# Interface substitutions in a minibinder against Immunity protein 50

The starting design was a 65-residue minibinder that laid its helix and the edge of its sheet against Immunity protein 50 from Hyphomicrobiales. All structures and binding outcomes here were computed, not measured.

Target sequence (possibly one domain of the protein): MKKDESEELSLWSELPGGNEIISWFGAVPDFHDAEIVGLKLDRGGPSRLDVYFFRLQQSPMFKPNVLEPTGDAIITFEFDHIVDLSLEGFSPQNVIFGLRLGRAKPNPERAPYFGIDSSPDDYEIELDPCYGLSGKIRARSVRLSLVSGRPEPLRPVGSLPPSKPEAGAGAGST

Starting design: GERLIRVFLKNVDAEALDDEFEWYYDDDGNVVVEVYVRSYHEIKNVVRYLERYYGADVLRVEIEN

Folding the sequences together gives this model.
Amino acid sequence: MKKDESEELSLWSELPGGNEIISWFGAVPDFHDAEIVGLKLDRGGPSRLDVYFFRLQQSPMFKPNVLEPTGDAIITFEFDHIVDLSLEGFSPQNVIFGLRLGRAKPNPERAPYFGIDSSPDDYEIELDPCYGLSGKIRARSVRLSLVSGRPEPLRPVGSLPPSKPEAGAGAGST
Amino acid sequence: GERLIRVFLKNVDAEALDDEFEWYYDDDGNVVVEVYVRSYHEIKNVVRYLERYYGADVLRVEIEN
């Protein structure tokens, strides 16, 4: 196991809820192609990032050109005391290219100008998008949870061209 | 380039697919959607789209050689 992977596994395993996620995935999750399905920012209470992950894998029936769904989950990152936030590009669909969770690095430019207490014990999530939301969330604490299942269906808005069925006209414009 | 995939579905209103997808029933009565894709990423996007916006249950995806 490479040093960076061992450090990542250690970090995930020490967070509340992290071991359940590692058990479900068999490793620290690879969030490539996962979808951000919820974002709640709240300075007076916990903030949340909800990520929908599904697995589509080669069939266990030994058909090499066949892929099967093998499970769905929603992973929630719950933050207390967001210390710093730099997010952009939120859209109707937000698909992750990469998600990294780690210890936050010091930001000396920020601390002097804002009076924000910086701590090496802070956590940081960095989001690189395929589509939509990108940036960083730095927080004093992070809790993790996982629930099996899919989010509720949405109206046709996404990476494919939108549909405008006339029977449902009011919903298709949002 | 592009490769044809067949996405096999349950619990979907096939008539709702008419505006966006080429589809048919297979011999077992499943709804099958045909889409051309260029990558595994696009396969996952199609599956996600069918699940999220049509509420479909995806049984499997067959990739044409």
């Amino acid at each position: 196991m490479k040093k960076d992977e061992s450090e990542e596994l250690s970090l995930w395993s020490e967070l509340p809820g992290g071991n359940e996620i590692i058990s479900w995935f068999g490793a620290v999750p690879d969030f490539h192609d996962a979808e951000i399905v919820g974002l709640k920012l709240d300075r007076g209470g916990p903030s949340r990032l909800d990520v929908y992950f599904f697995r589509l894998q080669q069939s266990p029936m030994f058909k090499p050109n066949v892929l099967e769904p093998t499970g769905d989950a929603i992973i929630t990152f719950e933050f207390d005391h967001i210390v710093d936030l730099s997010l952009e590009g939120f859209s109707p669909q937000n698909v992750i290219f990469g998600l990294r969770l780690g210890r936050a690095k010091p930001n000396p430019e920020r601390a002097p100008y804002f009076g924000i207490d910086s701590s090496p014990d802070d956590y940081e999530i960095e989001l690189d998008p395929c589509y939509g939301l990108s940036g960083k969330i730095r927080a004093r604490s992070v809790r993790l949870s996982l629930v099996s299942g899919r989010p509720e269906p949405l109206r046709p808005v996404g990476s494919l061209p939108p549909s405008k069925p006339e029977a449902g006209a009011g919903a298709g414009s949002t | 380039g592009e490769r044809l995939i067949r996405v096999f579905l349950k619990n979907v209103d096939a008539e709702a697919l008419d505006d966006e997808f080429e589809w048919y029933y297979d011999d077992d009565g499943n709804v099958v959607v045909e889409v051309y894709v260029r990558s595994y990423h696009e396969i996952k996007n199609v599956v996600r789209y069918l699940e999220r916006y049509y509420g479909a249950d995806v049984l499997r995806v067959e990739i044409e050689n």

From the binder's helix, H41, K44 and R48 converged on target D33, R52 formed a salt bridge with target E35, and V47 rested on target F54. On strand 4, binder V61 and I63 made backbone hydrogen bonds with target L67 and N65, while binder D57 paired with target R150. Each variant was built on and compared with the running best, initially this design. All substitutions are in the binder.

## 1. E20→Q, R48→M, L59→F

This variant was a poorer predicted binder and was dropped. Methionine at helix position 48 stayed near target E35 and V95 but could not replace the arginine's hydrogen bond to the target D33 backbone, a plausible cost. Binder Q20 reached target K164, and F59 remained peripheral.

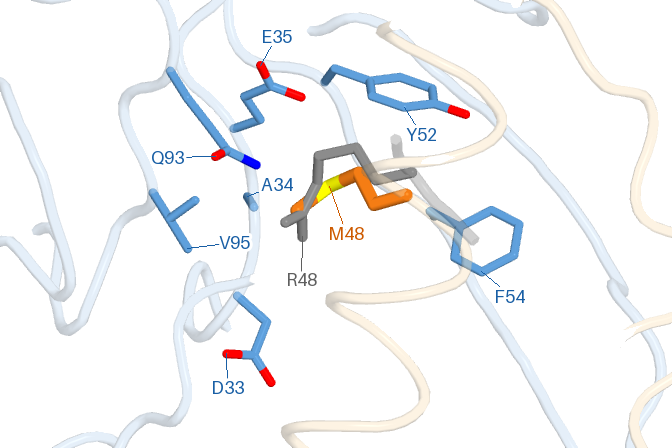
R48→M beside target D33, E35, F54 and V95, with the old side chain gray, the new one orange and target residues blue. Each close-up shows one of several predicted models, with close polar atoms joined by dashes; some don't hold up in repeat predictions, and the text doesn't count them.

## 2. E51→T, G55→Q

The pair gave a better predicted binder, which became the running best. On the helix, binder E51 had hydrogen-bonded to target Y52 but sat close to the like charge of target D72. Threonine gave up that bond and kept contact with target R150, probably relieving repulsion. In the following loop, Q55 settled against target P153, which glycine had only grazed. Neither substitution was tested alone.

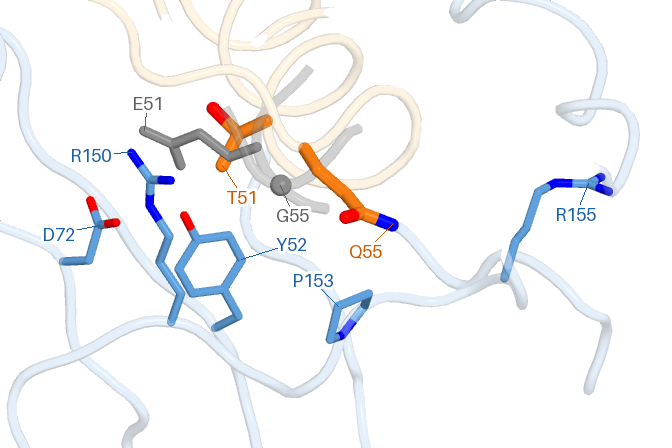
E51→T and G55→Q with target Y52, D72, R150 and P153.

## 3. H41→Q, D57→W

A far poorer predicted binder resulted, and it was discarded. Binder Q41 kept the hydrogen bond to target D33 but lost the histidine's packing against target H32 and D33. On strand 4, tryptophan replaced the salt bridge to target R150 with a bulky, uncharged contact. Either change could have been responsible.

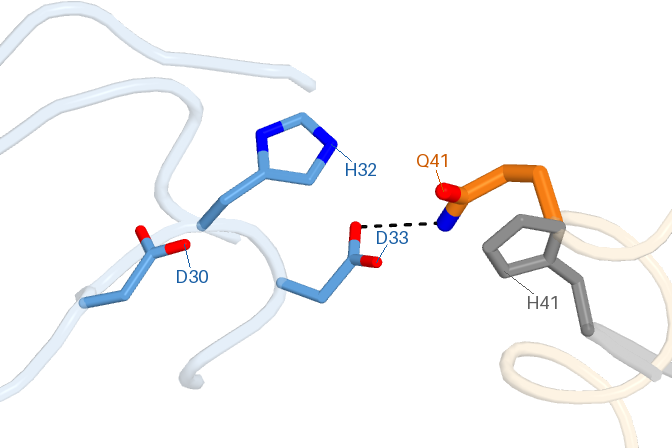
H41→Q near target D30, H32 and D33.

## 4. Y36→F, A56→K, N65→S

These substitutions made a poorer predicted binder and were not kept. Lysine at loop position 56 lost the backbone hydrogen bond to target R150, perhaps because the two positive charges repelled. The binder's terminal residue also lost its hydrogen bond to target N65. Position 36 made no lasting contact in either form.

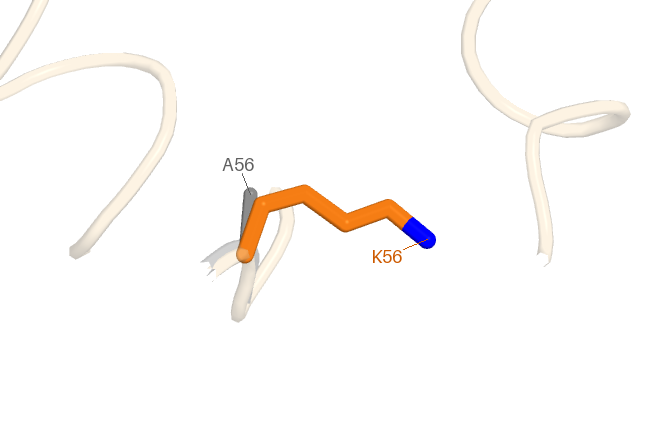
A56→K, with no target residue close enough to draw.

## 5. Y49→R, Y53→R, Q55→G

Predicted binding was about unchanged, so the running best stood. Binder Y49 had lain along target P162 to P165, and binder Y53 had hydrogen-bonded to target Q93. The arginines kept neither interaction, G55 largely released target P153, and the pose shifted. A backbone hydrogen bond from binder R52 to target L154 returned, but the contacts did not readily explain why so much loss was tolerated.

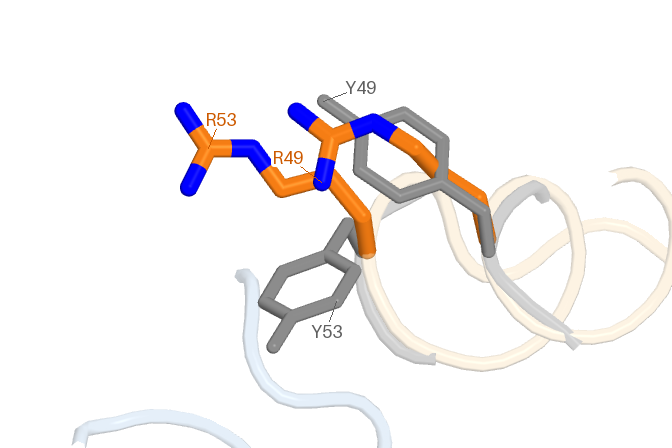
Y49→R and Y53→R, with the old binder laid onto the new pose and no target residue close enough to draw.

## 6. Y49→S, Y54→V, R60→H

The variant was neither a better nor a poorer predicted binder and was set aside. In a shifted pose, binder S49 touched only target S163, V54 lost target P161, and H60 still met target V66. The helix's aromatic contacts with this proline-rich target loop appeared dispensable.

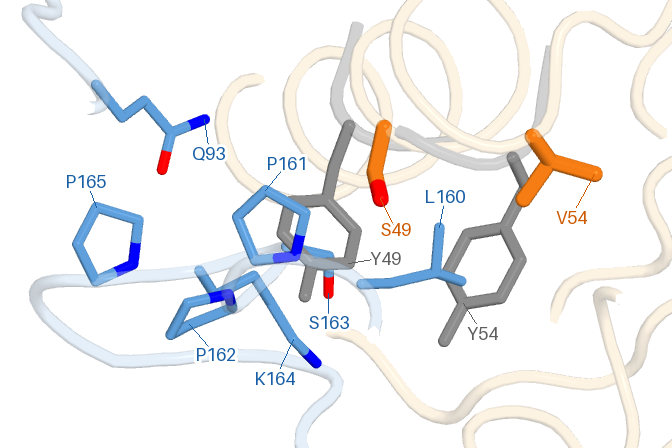
Y49→S and Y54→V beside the target stretch from L160 to P165.

## 7. Y36→F, R52→M, D57→T

This combination was a comparable predicted binder and was not adopted. Binder M52 lost the salt bridge to target E35 but lay against target E35, Y52 and P151. Binder R48 took over the salt bridge and binder Y53 also bonded to E35, which may have compensated. T57 gave up the charge pair with target R150, while F36 stayed outside the interface.

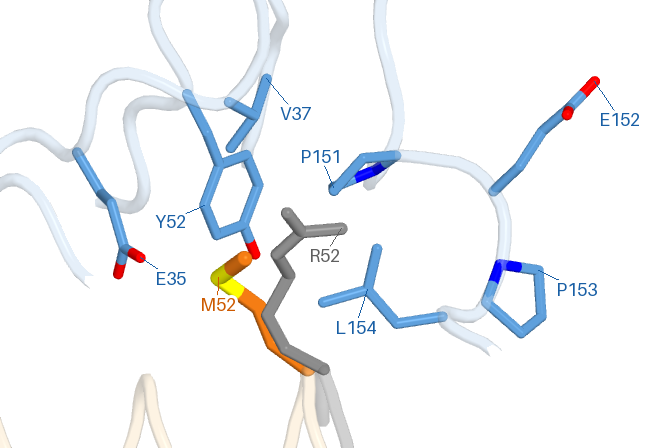
R52→M among target E35, Y52, P151 and L154.

## 8. R48→Q, Y49→H, Y53→W

The outcome was a poorer predicted binder, leaving the running best in place. Binder Q48 hydrogen-bonded to target E35 but no longer reached target D33 or V95. H49 lost the target's proline-rich loop, and W53 lost the bond to target Q93. Because both tyrosines had been replaced harmlessly before, the loss of arginine was the likeliest cause.

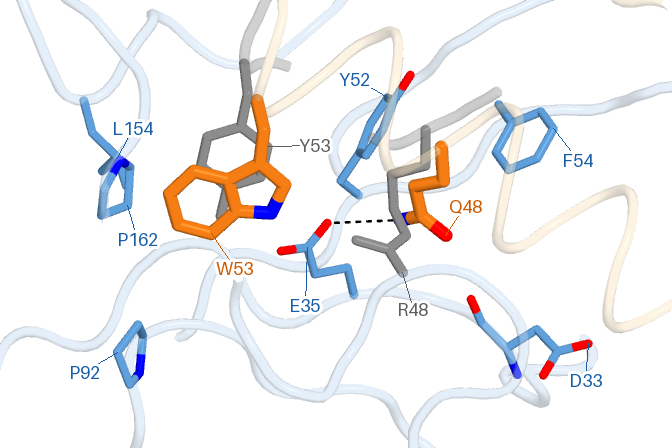
R48→Q and Y53→W with target D33, E35, F54, L154 and P162.

## 9. D19→G, E22→P, R52→L

These three produced a better predicted binder, the new running best. Leucine fitted against target E35, Y52 and P151, a largely nonpolar site. Binder R48 again took over the salt bridge to target E35, with binder Y53 adding a hydrogen bond. Methionine had made the same contacts in variant 7 without a net gain, so they could not fully explain the result. Binder G19 and P22 had no lasting target contact but may have favored the loop's shape.

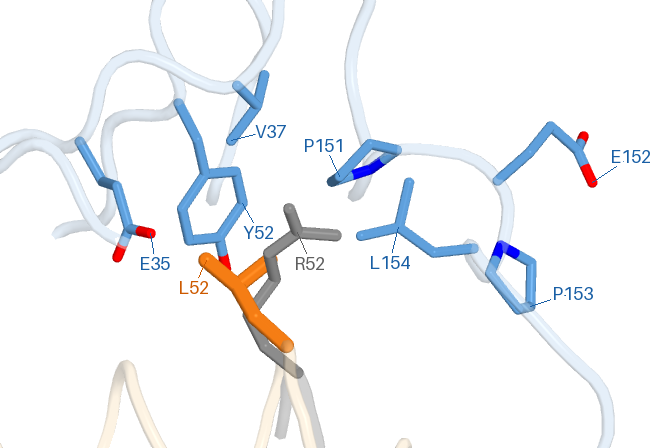
R52→L among target E35, V37, Y52 and P151.

## 10. R48→M, Q55→K

The variant was a much poorer predicted binder and was rejected. Binder K55 preserved the contacts with target R150 and P153. M48, however, lost both the hydrogen bond to target D33 and the salt bridge to target E35. With leucine at binder position 52, no arginine remained to pair with E35, which may explain the larger penalty than in variant 1.

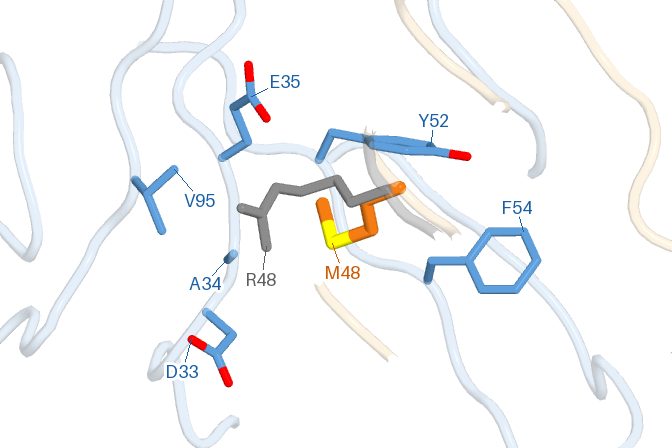
R48→M facing target D33, E35, Y52 and F54.

## 11. P22→V, V47→Y, A56→Q

This set yielded a poorer predicted binder and was not retained. Binder Y47 extended beyond target F54 to L56 and P69 and hydrogen-bonded to target D72. However, binder V58 lost target P69 and binder Q55 lost its bond to target R150, suggesting that the ring crowded its neighbors. Q56 kept its backbone bond, and V22 stayed clear of the target.

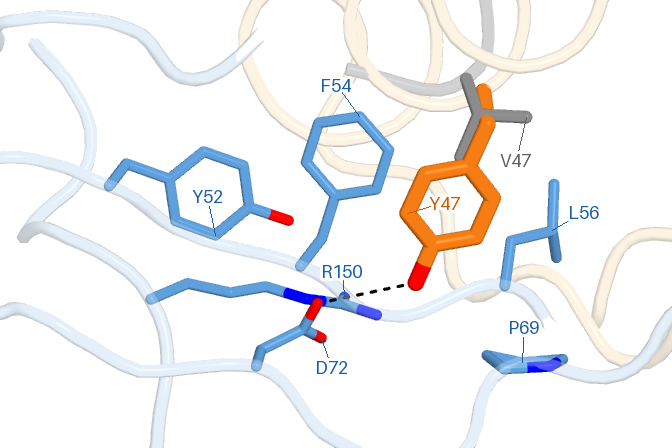
V47→Y with target F54, L56, P69 and D72.

## 12. E34→D, V47→S, Q55→L

An equivalent predicted binder emerged, and the running best was kept. The small binder S47 still touched target F54, and binder T51 and V58 closed in on that ring as K44 left it. L55 retained the backbone bond to target R150, which needs no particular side chain. D34 lay outside the interface.

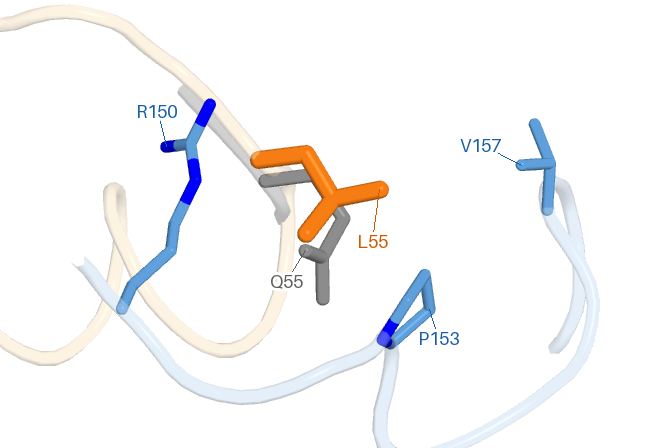
Q55→L beside target R150, P153 and V157.

## 13. Y54→V, D57→T

Predicted binding stayed about level, and neither change was carried forward. Binder Y54 had only brushed target P161, so valine removed little. T57 again gave up the salt bridge to target R150, suggesting that this pair contributed little and that charge loss alone did not account for variant 3.

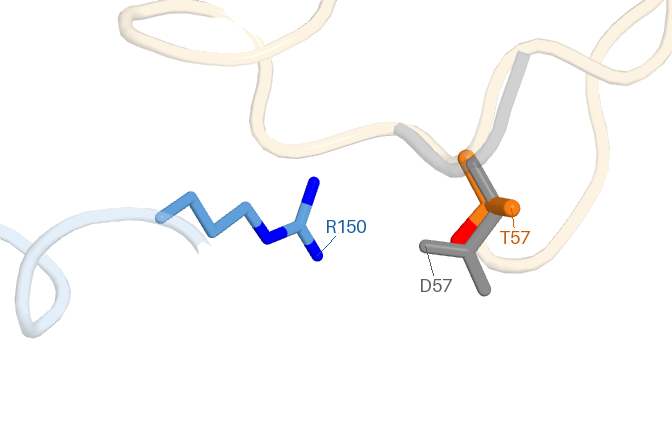
D57→T next to target R150.

## 14. E20→Y, V37→L, V61→M

Together these made a far poorer predicted binder, which was discarded. Binder Y20 lost the loop's hydrogen bonds to target K164. M61 kept its backbone pairing and added contact with target L56 and L67, but binder Y40 lost its hydrogen bond to the L56 backbone, possibly through crowding. L37 made no lasting contact, although it could have disturbed the binder's fold.

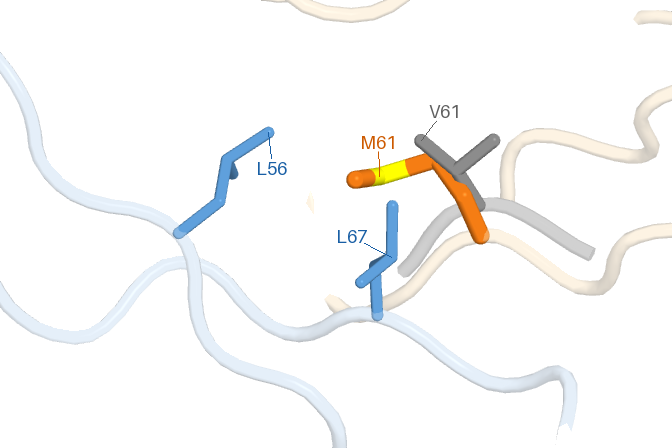
V61→M against target L56 and L67.

## 15. D13→N, E42→D, R48→S

This was a poorer predicted binder and went no further. Serine at position 48 hydrogen-bonded to target E35 but lacked the charge and reach to tie E35, D33 and V95 together. The pose shifted, and binder Y53 lost its bond to target E35. Positions 13 and 42 had no lasting contacts, again implicating the arginine.

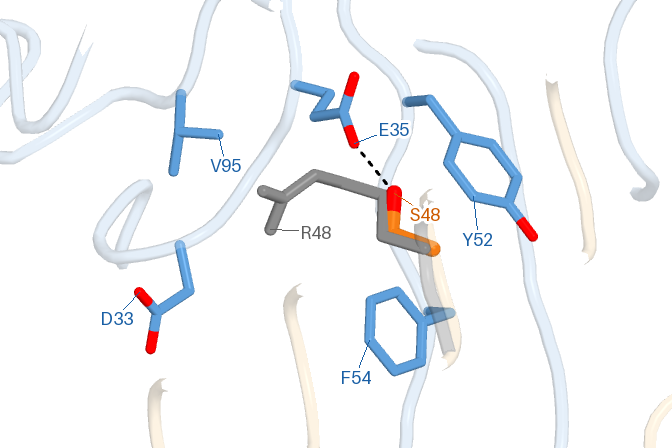
R48→S with target D33, E35, F54 and V95.

## 16. P22→G, V58→T, L59→E

The variant matched the running best as a predicted binder and did not replace it. On strand 4, binder T58, similar in size to valine, loosened the contact with target P69, and E59 stayed at the margin as leucine had. Proline at binder position 22 was apparently not essential.

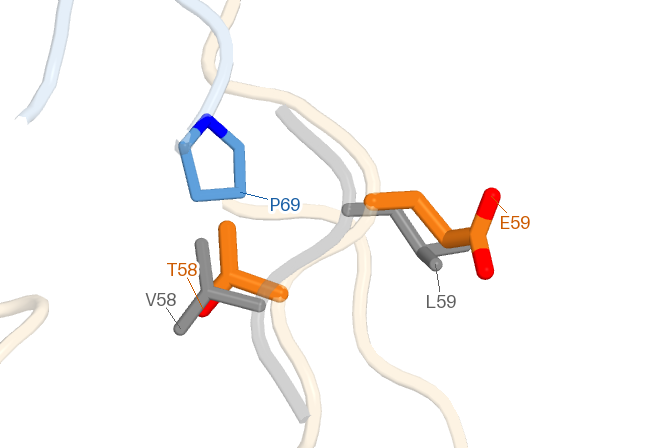
V58→T and L59→E near target P69.

## 17. T51→D, V61→Y, I63→N

The result was a far poorer predicted binder and was dropped. No reliable pose was obtained, so any explanation is tentative. Binder D51 may have restored repulsion with target D72, Y61 may have crowded the strand pairing, and N63 removed a nonpolar side chain that had covered target L67.

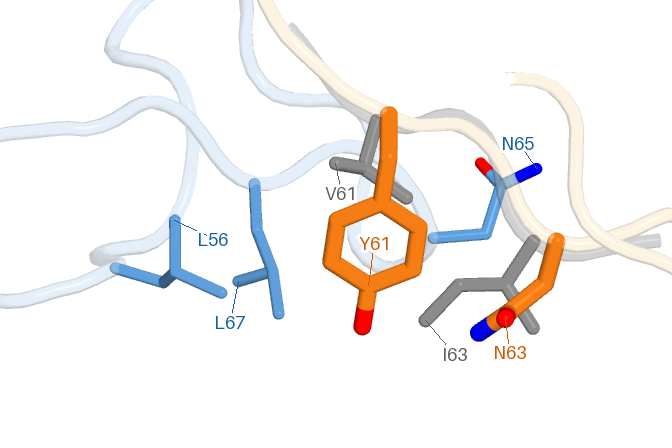
V61→Y and I63→N with target L56, N65 and L67.

## 18. K44→H, V58→F

This pair was a much poorer predicted binder and was not kept. On the helix, binder H44 traded the salt bridge with target D33 for a hydrogen bond to the target F54 backbone. F58 reached target L56 as well as P69, while binder R48 lost packing against target E35. Lost charge, added bulk or both could have been responsible.

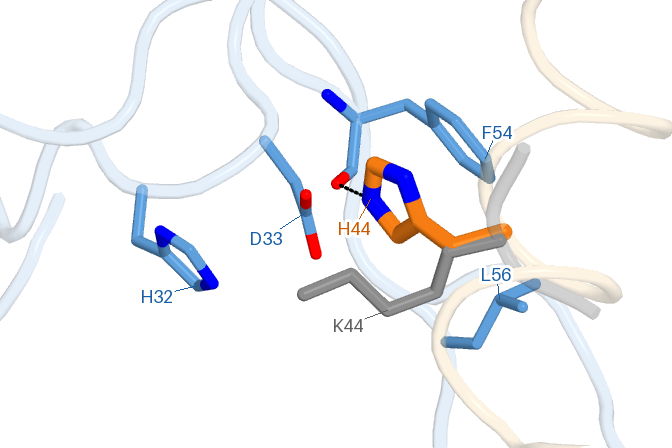
K44→H beside target H32, D33, F54 and L56.

## 19. Y53→R, Q55→G

Predicted binding was essentially the same, and the running best remained. Binder R53 lost the hydrogen bonds to target E35 and P92. In a shifted pose it bonded backbone to backbone with target R155, despite their like charges, and binder L52 did so with target L154. G55 kept its backbone bond to target R150. Tolerance of glycine here suggested that E51→T had mattered more in variant 2.

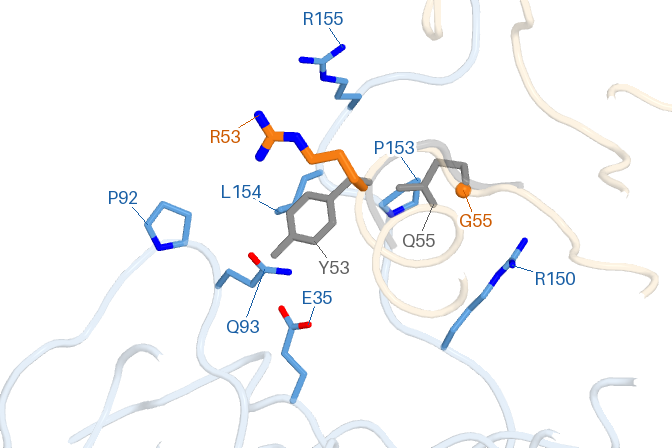
Y53→R and Q55→G with target E35, P92, R150, P153 and R155.

## The final design and what the target favors

Variant 9 was the overall best, carrying D19→G, E22→P, E51→T, R52→L and G55→Q. It was a far better predicted binder than the start, with a confidently modelled interface.

Final design: GERLIRVFLKNVDAEALDGEFPWYYDDDGNVVVEVYVRSYHEIKNVVRYLTLYYQADVLRVEIEN

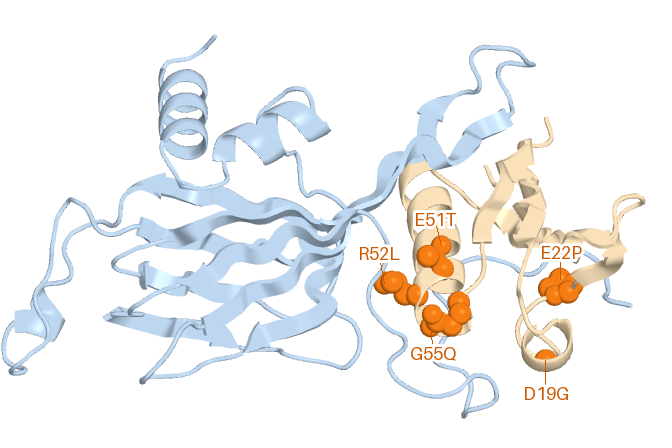
The final complex, with the target pale blue, the binder pale orange and side chains that differ from the start as orange spheres.

The predictions favored long, positively charged side chains facing target D33 and E35. Binder R48 had the strongest support, since every variant replacing it was a poorer predicted binder. K44 and H41 also appeared worth keeping. Further along the helix, the predictions favored a small neutral residue at binder position 51, near target D72, and leucine at 52, against target Y52 and P151. These preferences were inferred from combined substitutions.

On strand 4, the predictions favored keeping V61 and I63 paired with target L67 and N65, and a compact residue at binder position 58. Binder positions 49, 53, 54 and 55 tolerated some very different side chains, and 57 tolerated threonine. The changes to avoid were removing positive charge near target D33 and E35, placing an acid at binder position 51, and adding bulk at 47, 56, 57, 58 or 61, which accompanied poorer predicted binding even when it created new contacts.